Side-chain changes in a nanobody against a DUF493 protein

The target is a DUF493 domain-containing protein from Sulfurimonas sp.

Target sequence: MDAQVKSEEKYAKLSIAYEGKKESELVCSTVDKIIAKYDIQPLTYTCNISDTKNVMVIEYQDDADRVVGDIFEEIIKTLDIPICD

Starting nanobody, numbered sequentially along the chain: QVKLQESGGGLVQPGESLTLSCAVSVRISDLLSLGWYRQAPGKQREMVASIYVFGLRFYLDSVKGRFTVSRDNTKNTVKLQMNSLKPEDTAIYYCNAREELSDGGGEYWGQGTQVTVSS

In silico complex, binder last:
């Protein structure tokens, strides 16, 4: 399970790559629970890389600010995704 | 046992809209997720749109901006609004429900409803 953040002044994106049904349910349920704690709503969609590999993309536009960073950080920490420097 | 019944499919022209509805036999607030999958001839079944228990909605990339999933906890229904339909959207659409994995993780399917977008 890997993640990437792209952030600009008015745009922020978190991409989470995962594989298989078990990871998919963990990622989707975790993201659902965390985002519900905040007043801003993202656009969330999936891209299929292969039959078993997927990327979830979580996008914030027009409301990208400090709280979006807190949301992405909470998701990354809760999913225990390895941090790459 | 969760039972799901779809309705609202049909034959439409490109650019038209359809609304699919799914009646659910249990309280939908007790489910992990509800959603819509589709299967075109010769292709694998794919997730189109889903809504999770806390309200987050997920979409297949190719339908974002055109399709909207919604639920009504009072009526125990989930709906898929399909706008700007294209021939590529032609498929059997299935309602899907999931229970939490910690409860033995049941997954349930409706019988499907045909959506055909003619050229």
């Amino acid at each position: 399970m890997d993640a990437q953040v792209k952030s600009e002044e008015k745009y922020a994106k978190l991409s989470i790559a995962y594989e298989g049904k078990k990871e998919s349910e963990l990622v989707c349920s975790t993201v659902d629970k965390i985002i519900a704690k905040y007043d801003i709503q993202p656009l969330t969609y999936t891209c299929n890389i292969s039959d078993t590999k997927n990327v979830m993309v979580i996008e914030y536009q027009d409301d990208a600010d400090r709280v979006v960073g807190d949301i992405f950080e909470e998701i990354i920490k809760t999913l225990d995704i390895p941090i790459c420097d | 046992q969760v039972k799901l019944q779809e309705s609202g499919g049909g034959l439409v022209q490109p650019g038209e809209s359809l609304t699919l509805s799914c009646a659910v036999s249990v309280r939908i607030s007790d489910l992990l997720s509800l959603g819509w999958y589709r299967q075109a001839p010769g292709k694998q079944r794919e997730m189109v749109a889903s809504i999770y228990v806390f309200g987050l909605r997920f979409y297949l990339d190719s339908v974002k901006g055109r399709f909207t999933v919604s639920r009504d906890n009072t009526k125990n229904t989930v709906k898929l609004q399909m706008n700007s339909l294209k021939p590529e959207d032609t498929a059997i659409y299935y309602c899907n429900a999931r229970e939490e994995l910690s409860d033995g993780g049941g997954e349930y399917w409706g019988q499907g409803t045909q959506v055909t977008v003619s050229s």

All structures and binding changes here are predictions from a computer model, not measurements.

The first trial, L56H in CDR2, is predicted to impair binding severely. The nanobody's Leu56 rests against Val31, Asp32, Ile35 and Pro42 of the target and has a backbone hydrogen bond to Asp32. With histidine, the model finds no reliable way to place the nanobody. A polar ring probably suits this mostly nonpolar patch poorly, and the starting design remains the incumbent, the best so far.

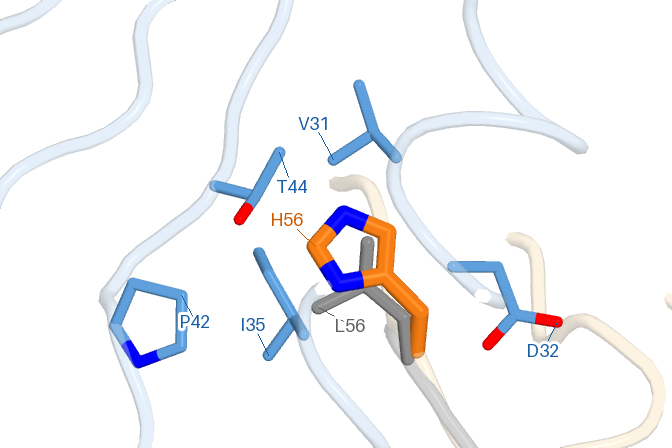
L56H overlaid on the earlier pose near target Val31, Asp32, Ile35 and Pro42, with the old side chain gray, the new one orange and target residues blue. Here and below, any dashes link polar atoms that lie close in one sampled model; the description keeps to bonds found in a majority of the models.

L56F, at the same position, scores far below the incumbent. Phenylalanine is hydrophobic like leucine, yet it yields no convincing complex. Being nonpolar is apparently not enough: the space beside target Val31 and Ile35 may accept a compact, branched side chain but not a broad ring.

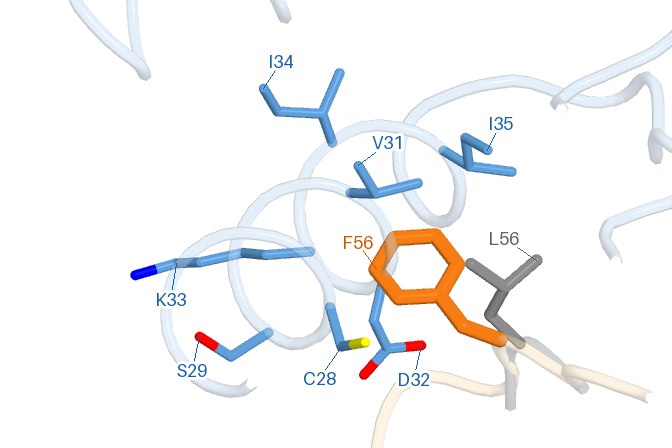
L56F on the earlier pose, with target Val31, Asp32 and Ile35.

With Y52F, also in CDR2, computed binding goes down sharply. The nanobody's Tyr52 lies against Cys28, Ser29 and Asp32 on a target helix, and removing only its hydroxyl leaves the binding pose uncertain. That hydroxyl has no modelled hydrogen bond to the target, so the contacts do not explain the loss, although a polar group may suit these partly polar surroundings.

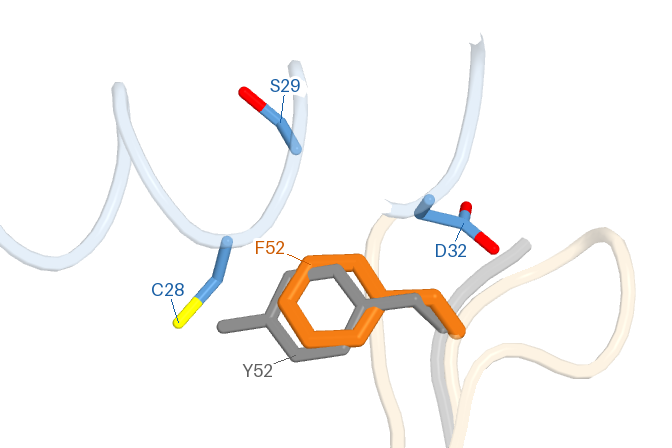
Y52F on the earlier pose, beside target Cys28, Ser29 and Asp32.

With F58Y, further along CDR2, computed binding goes up sharply. The nanobody's Phe58 sits where the target's helix meets its strands, touching Cys28, Thr44 and Met56. Tyrosine keeps these contacts, adds packing against target Tyr45 and Thr46, and forms hydrogen bonds to target Tyr18 and Thr46. The likely advantage is that the ring still fits while the added hydroxyl finds polar partners.

Nearby contacts shift too. The nanobody's Leu56 trades target Ile35 for Thr44 and its Lys64 reaches target Leu43, while its Tyr52 and Phe54 lose touch with target Ser29 and Ala36, respectively. F58Y is carried forward in the new incumbent.

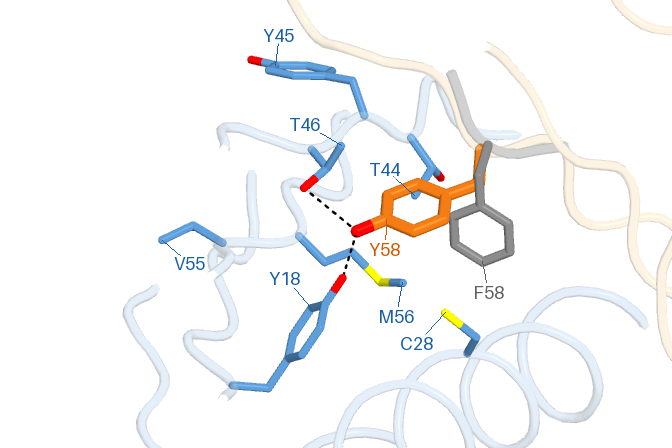
F58Y among target Tyr18, Cys28, Thr44, Tyr45, Thr46 and Met56.

Y59H, at the next CDR2 position, is computed to be highly unfavorable. The nanobody's Tyr59 pairs its backbone with that of Thr44 and Thr46 on a target strand. Histidine could in principle make the same hydrogen bonds, yet the variant cannot be placed with confidence. The contacts give no direct reason; perhaps the tyrosine side chain helps hold this stretch of the nanobody in shape.

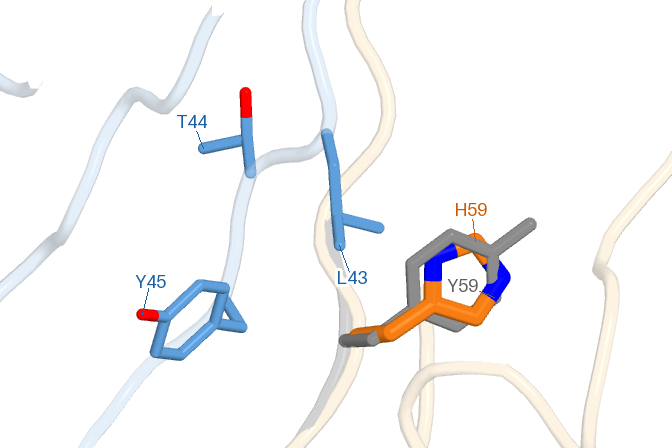
Y59H on the earlier pose, alongside target Leu43, Thr44 and Tyr45.

Y58R scores far below the incumbent. It removes the ring that lies against target Cys28, Thr44 and Met56, along with the hydroxyl, and no dependable complex emerges. Arginine can donate hydrogen bonds, but its flexible, charged side chain is probably a poor substitute in a partly nonpolar site. The nanobody keeps Tyr58.

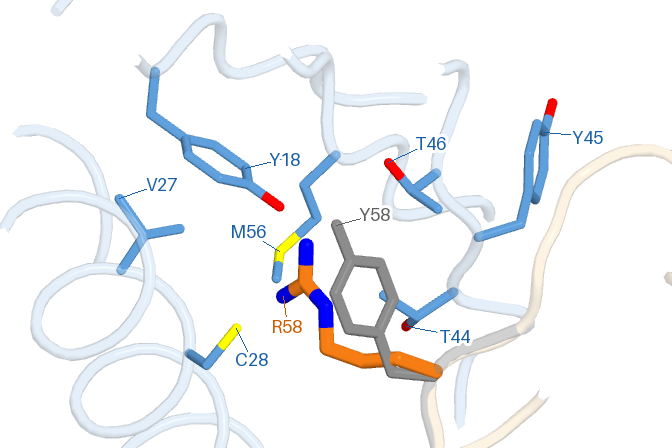
Y58R on the earlier pose, among target Tyr18, Cys28, Thr44, Thr46 and Met56.

The next trial, Y59T, is predicted to impair binding greatly. Threonine generally favors strands, which might seem to suit backbone pairing with target Thr44 and Thr46, but the model no longer settles on a pose. This suggests that a preference for strands cannot replace what tyrosine supplies.

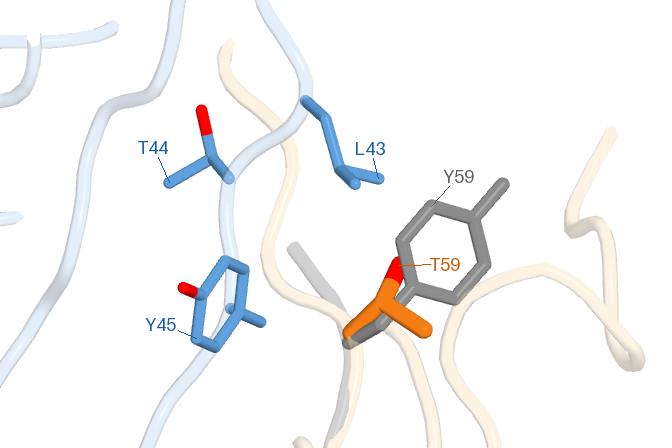
Y59T on the earlier pose, next to target Leu43, Thr44 and Tyr45.

F54H in CDR2 sends computed binding steeply down. In the incumbent, Phe54 leans on target Asp32 and Lys33 and has a backbone hydrogen bond to Asp32. The histidine variant has no trustworthy pose. Its smaller, more polar ring may cover this helix surface less well, since even a lysine offers a nonpolar stretch of carbon atoms to lie against.

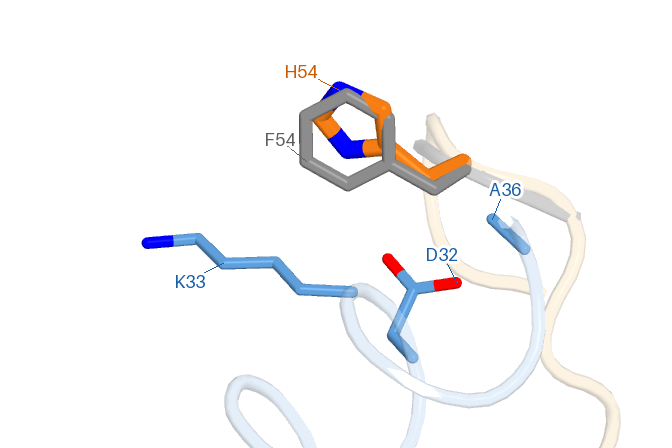
F54H on the earlier pose, near target Asp32, Lys33 and Ala36.

L56Y is computed to be strongly unfavorable. The incumbent's Leu56 touches target Val31, Asp32 and Thr44, whereas the tyrosine variant leaves the interface unresolved. As with histidine and phenylalanine, a ring seems to be the wrong shape here, even though tyrosine is favored just two positions away.

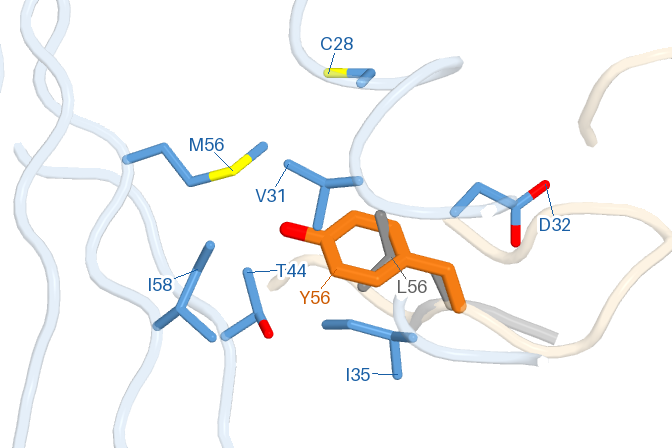
L56Y on the earlier pose, with target Val31, Asp32, Ile35 and Thr44.

The change L56K scores far below the incumbent. Lysine is flexible and could conceivably form a salt bridge with target Asp32, but no credible complex results. It would probably have to bring its charge close to the nonpolar target Val31, and a nearby acid need not repay that cost.

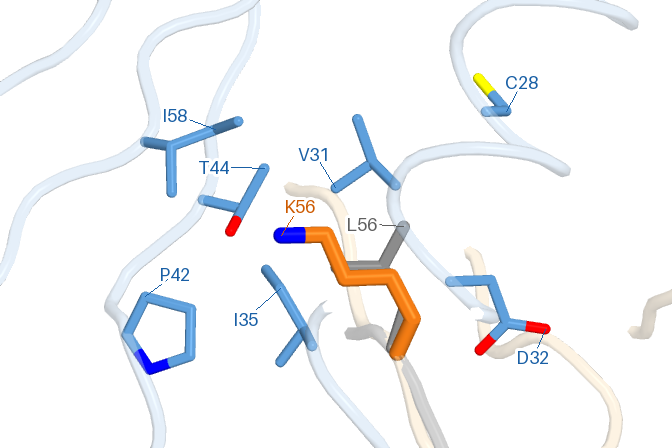
L56K on the earlier pose, with target Val31, Asp32, Ile35, Pro42 and Thr44.

Y59W is predicted to impair binding by a wide margin. Here the complex is still modelled: tryptophan keeps the backbone hydrogen bonds to target Thr44 and Thr46 and gains contact with target Leu43, while the nanobody's Lys64 loses its own contact with that leucine. This exchange does not readily account for so large a drop, and it shows that a new contact need not mean a better design.

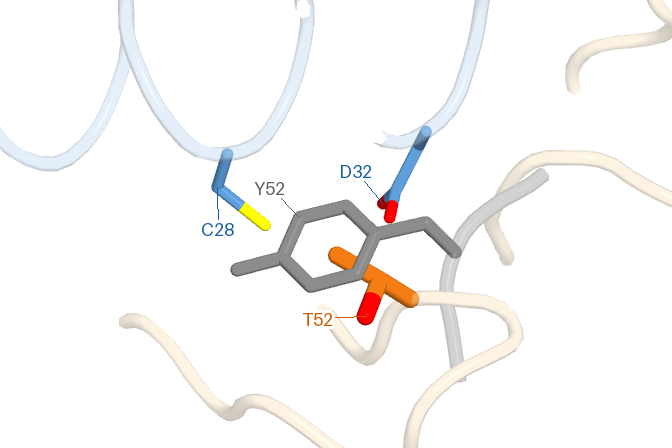
Y52T beside target Cys28 and Asp32.

Correction of order aside, the change Y52T, which is tried just before Y59W against the same incumbent, sends computed binding far down. The nanobody loses the ring that covers target Cys28 and Asp32, and its placement becomes unreliable. Threonine has a hydroxyl but is probably too short to span this surface. Neither Y52T nor Y59W is kept.

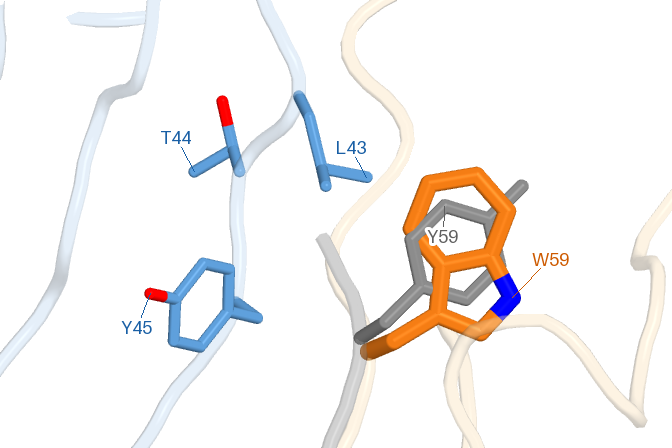
Y59W alongside target Leu43, Thr44 and Tyr45.

With Y59R, computed binding goes down heavily. The backbone pairing with target Thr44 and Thr46 gives way to an uncertain pose. Smaller, larger and charged replacements have all fared badly, which suggests that tyrosine has a structural role that its contacts with the target do not reveal.

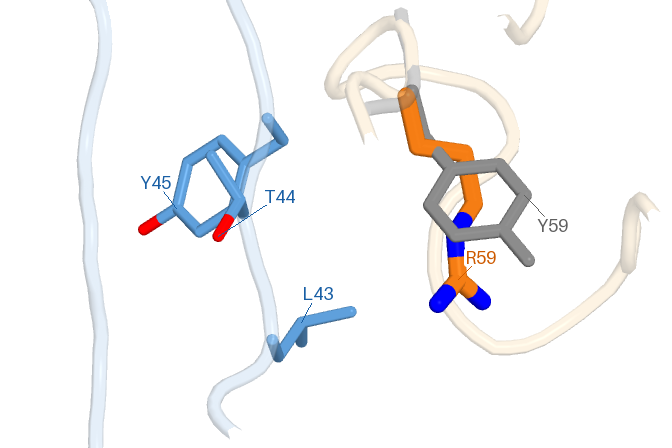
Y59R on the earlier pose, near target Leu43, Thr44 and Tyr45.

L56Q is computed to be very unfavorable. Glutamine is fairly close to leucine in size, but it would put a polar amide beside target Val31, and the model cannot position the variant convincingly. Taken with the other changes here, this points to a need for both leucine's shape and its nonpolar character.

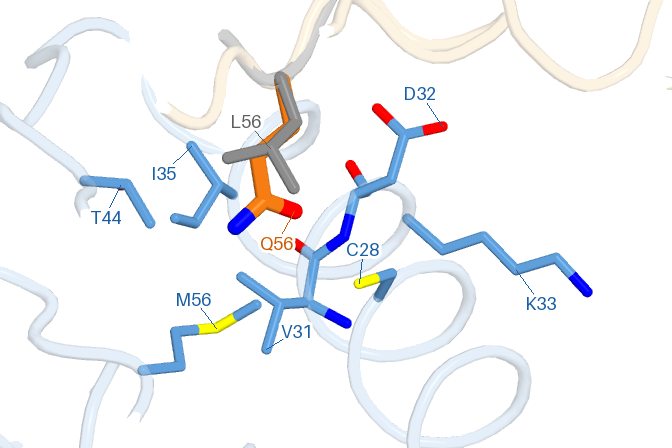
L56Q on the earlier pose, with target Val31, Asp32, Ile35 and Thr44.

G55D, in CDR2, scores far below the incumbent. The nanobody's Gly55 has a backbone hydrogen bond to target Asp32, and the aspartate variant has no clear binding pose. Two negative charges would likely repel each other here. Glycine also permits backbone angles that other residues disfavor, and this trial cannot separate the two explanations.

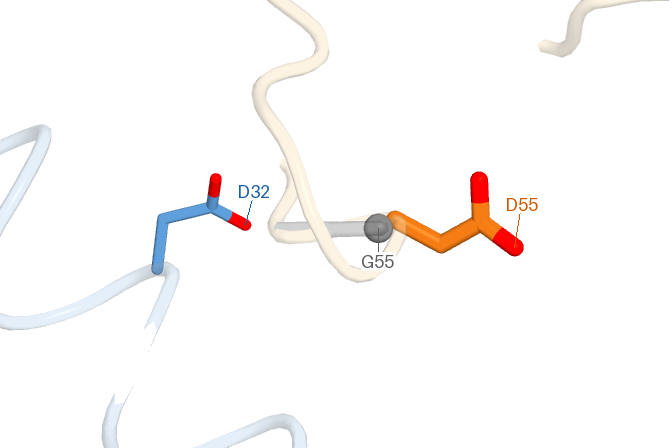
G55D on the earlier pose, next to target Asp32.

Y52W scores above the incumbent. Tyrosine at this position touches target Cys28 and Asp32, and tryptophan keeps both while regaining target Ser29. Its larger ring system plausibly covers more of the helix, and its ring NH retains some polarity. A need for both a broad ring and a polar group would fit the results for phenylalanine and threonine, each of which lacks one.

Elsewhere, the nanobody's Phe54 recovers target Ala36, and its Leu56 leaves target Thr44 for Ile35 and Pro42. Its Tyr58 loses the hydrogen bond to target Tyr18 and the contact with target Tyr45. The predicted gain may therefore reflect a resettling of the whole loop. Y52W joins F58Y in the incumbent.

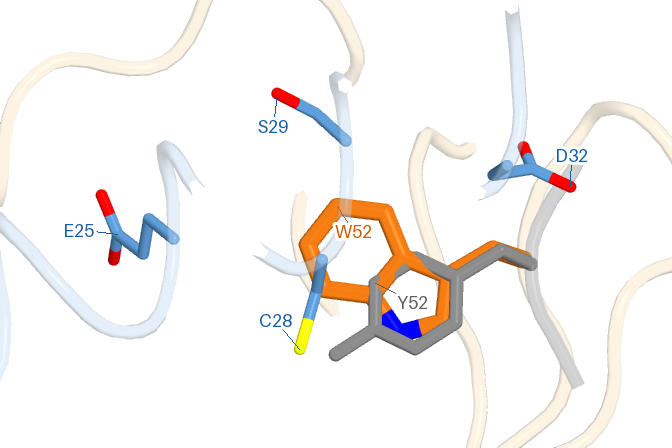
Y52W beside target Glu25, Cys28, Ser29 and Asp32.

R57T in CDR2 is predicted to impair binding severely. The nanobody's Arg57 only grazes target Thr44, and threonine does the same, so the contacts leave this result unexplained. A residue with little direct contact is not necessarily free to change.

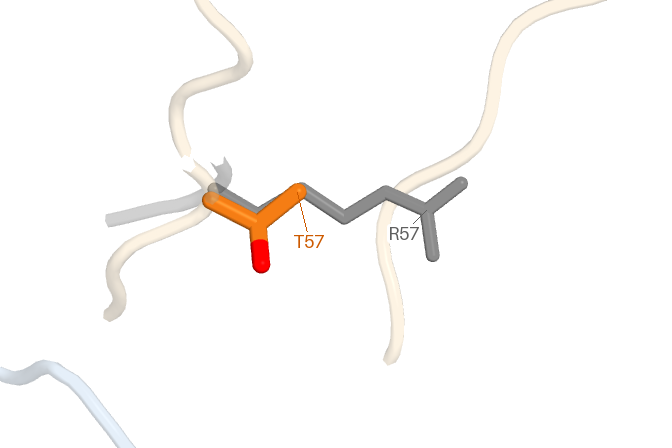
R57T, with no target residue near enough to be drawn.

Y59T, tried now on the incumbent carrying Trp52, is again computed to be highly unfavorable. Tyrosine still pairs its backbone with target Thr44 and Thr46, and threonine again yields no reliable complex. The preference for tyrosine holds in both backgrounds.

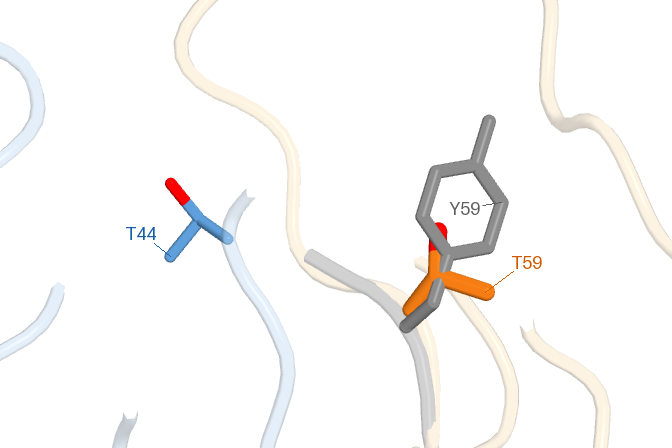
Y59T on the earlier pose, beside target Thr44.

With R98L in CDR3, computed binding goes down sharply. The nanobody's Arg98 lies against Glu25 on the target helix and forms a salt bridge with it. Leucine is shorter and uncharged, and the variant's pose is in doubt, most plausibly because that charge pair is lost. Arginine stays.

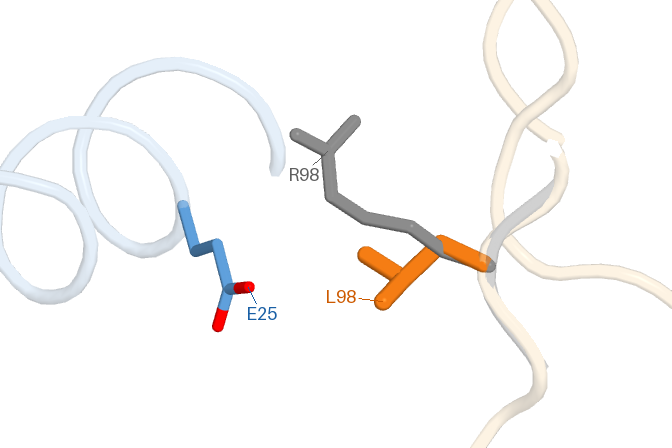
R98L on the earlier pose, near target Glu25.

The best design overall carries Y52W and F58Y. It scores far above the starting nanobody, and its interface is predicted with confidence.

Final sequence: QVKLQESGGGLVQPGESLTLSCAVSVRISDLLSLGWYRQAPGKQREMVASIWVFGLRYYLDSVKGRFTVSRDNTKNTVKLQMNSLKPEDTAIYYCNAREELSDGGGEYWGQGTQVTVSS

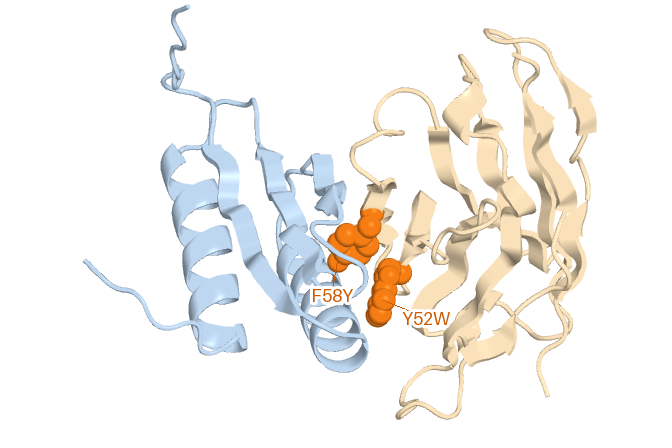
The whole final complex, with the target pale blue, the nanobody pale orange and the side chains that differ from the start as orange spheres.

The predictions favor a binder whose CDR2 covers both the target helix around Cys28 and Asp32 and the neighboring strand around Thr44. At nanobody positions 52 and 58 they favor aromatic side chains that also carry a polar group. Trp52 spreads over the helix, while Tyr58 fits against target Cys28, Thr44 and Met56. In the final model Tyr58 hydrogen bonds to the backbone of target Cys28 and Asp32, so the preference for tyrosine is better supported than any particular partner for its hydroxyl.

Around target Asp32, the predictions favor keeping the backbone hydrogen bonds from nanobody residues 53 to 56, with a nonpolar ring at 54, glycine at 55 and leucine at 56. Along the target strand, they favor Tyr59, which pairs backbone to backbone, and they also prefer Arg57 for reasons the contacts do not show. The nanobody's Arg98 supplies a positive charge opposite target Glu25. Its Asp61 and Lys64 contact the strand and its Glu107 pairs with target Lys21, though no trial tests these positions.

The changes to avoid, as far as the predictions go, are rings or polar side chains at nanobody position 56, an acid at 55, histidine at 54, phenylalanine or threonine at 52, arginine at 58, and the loss of Arg57, Tyr59 or Arg98.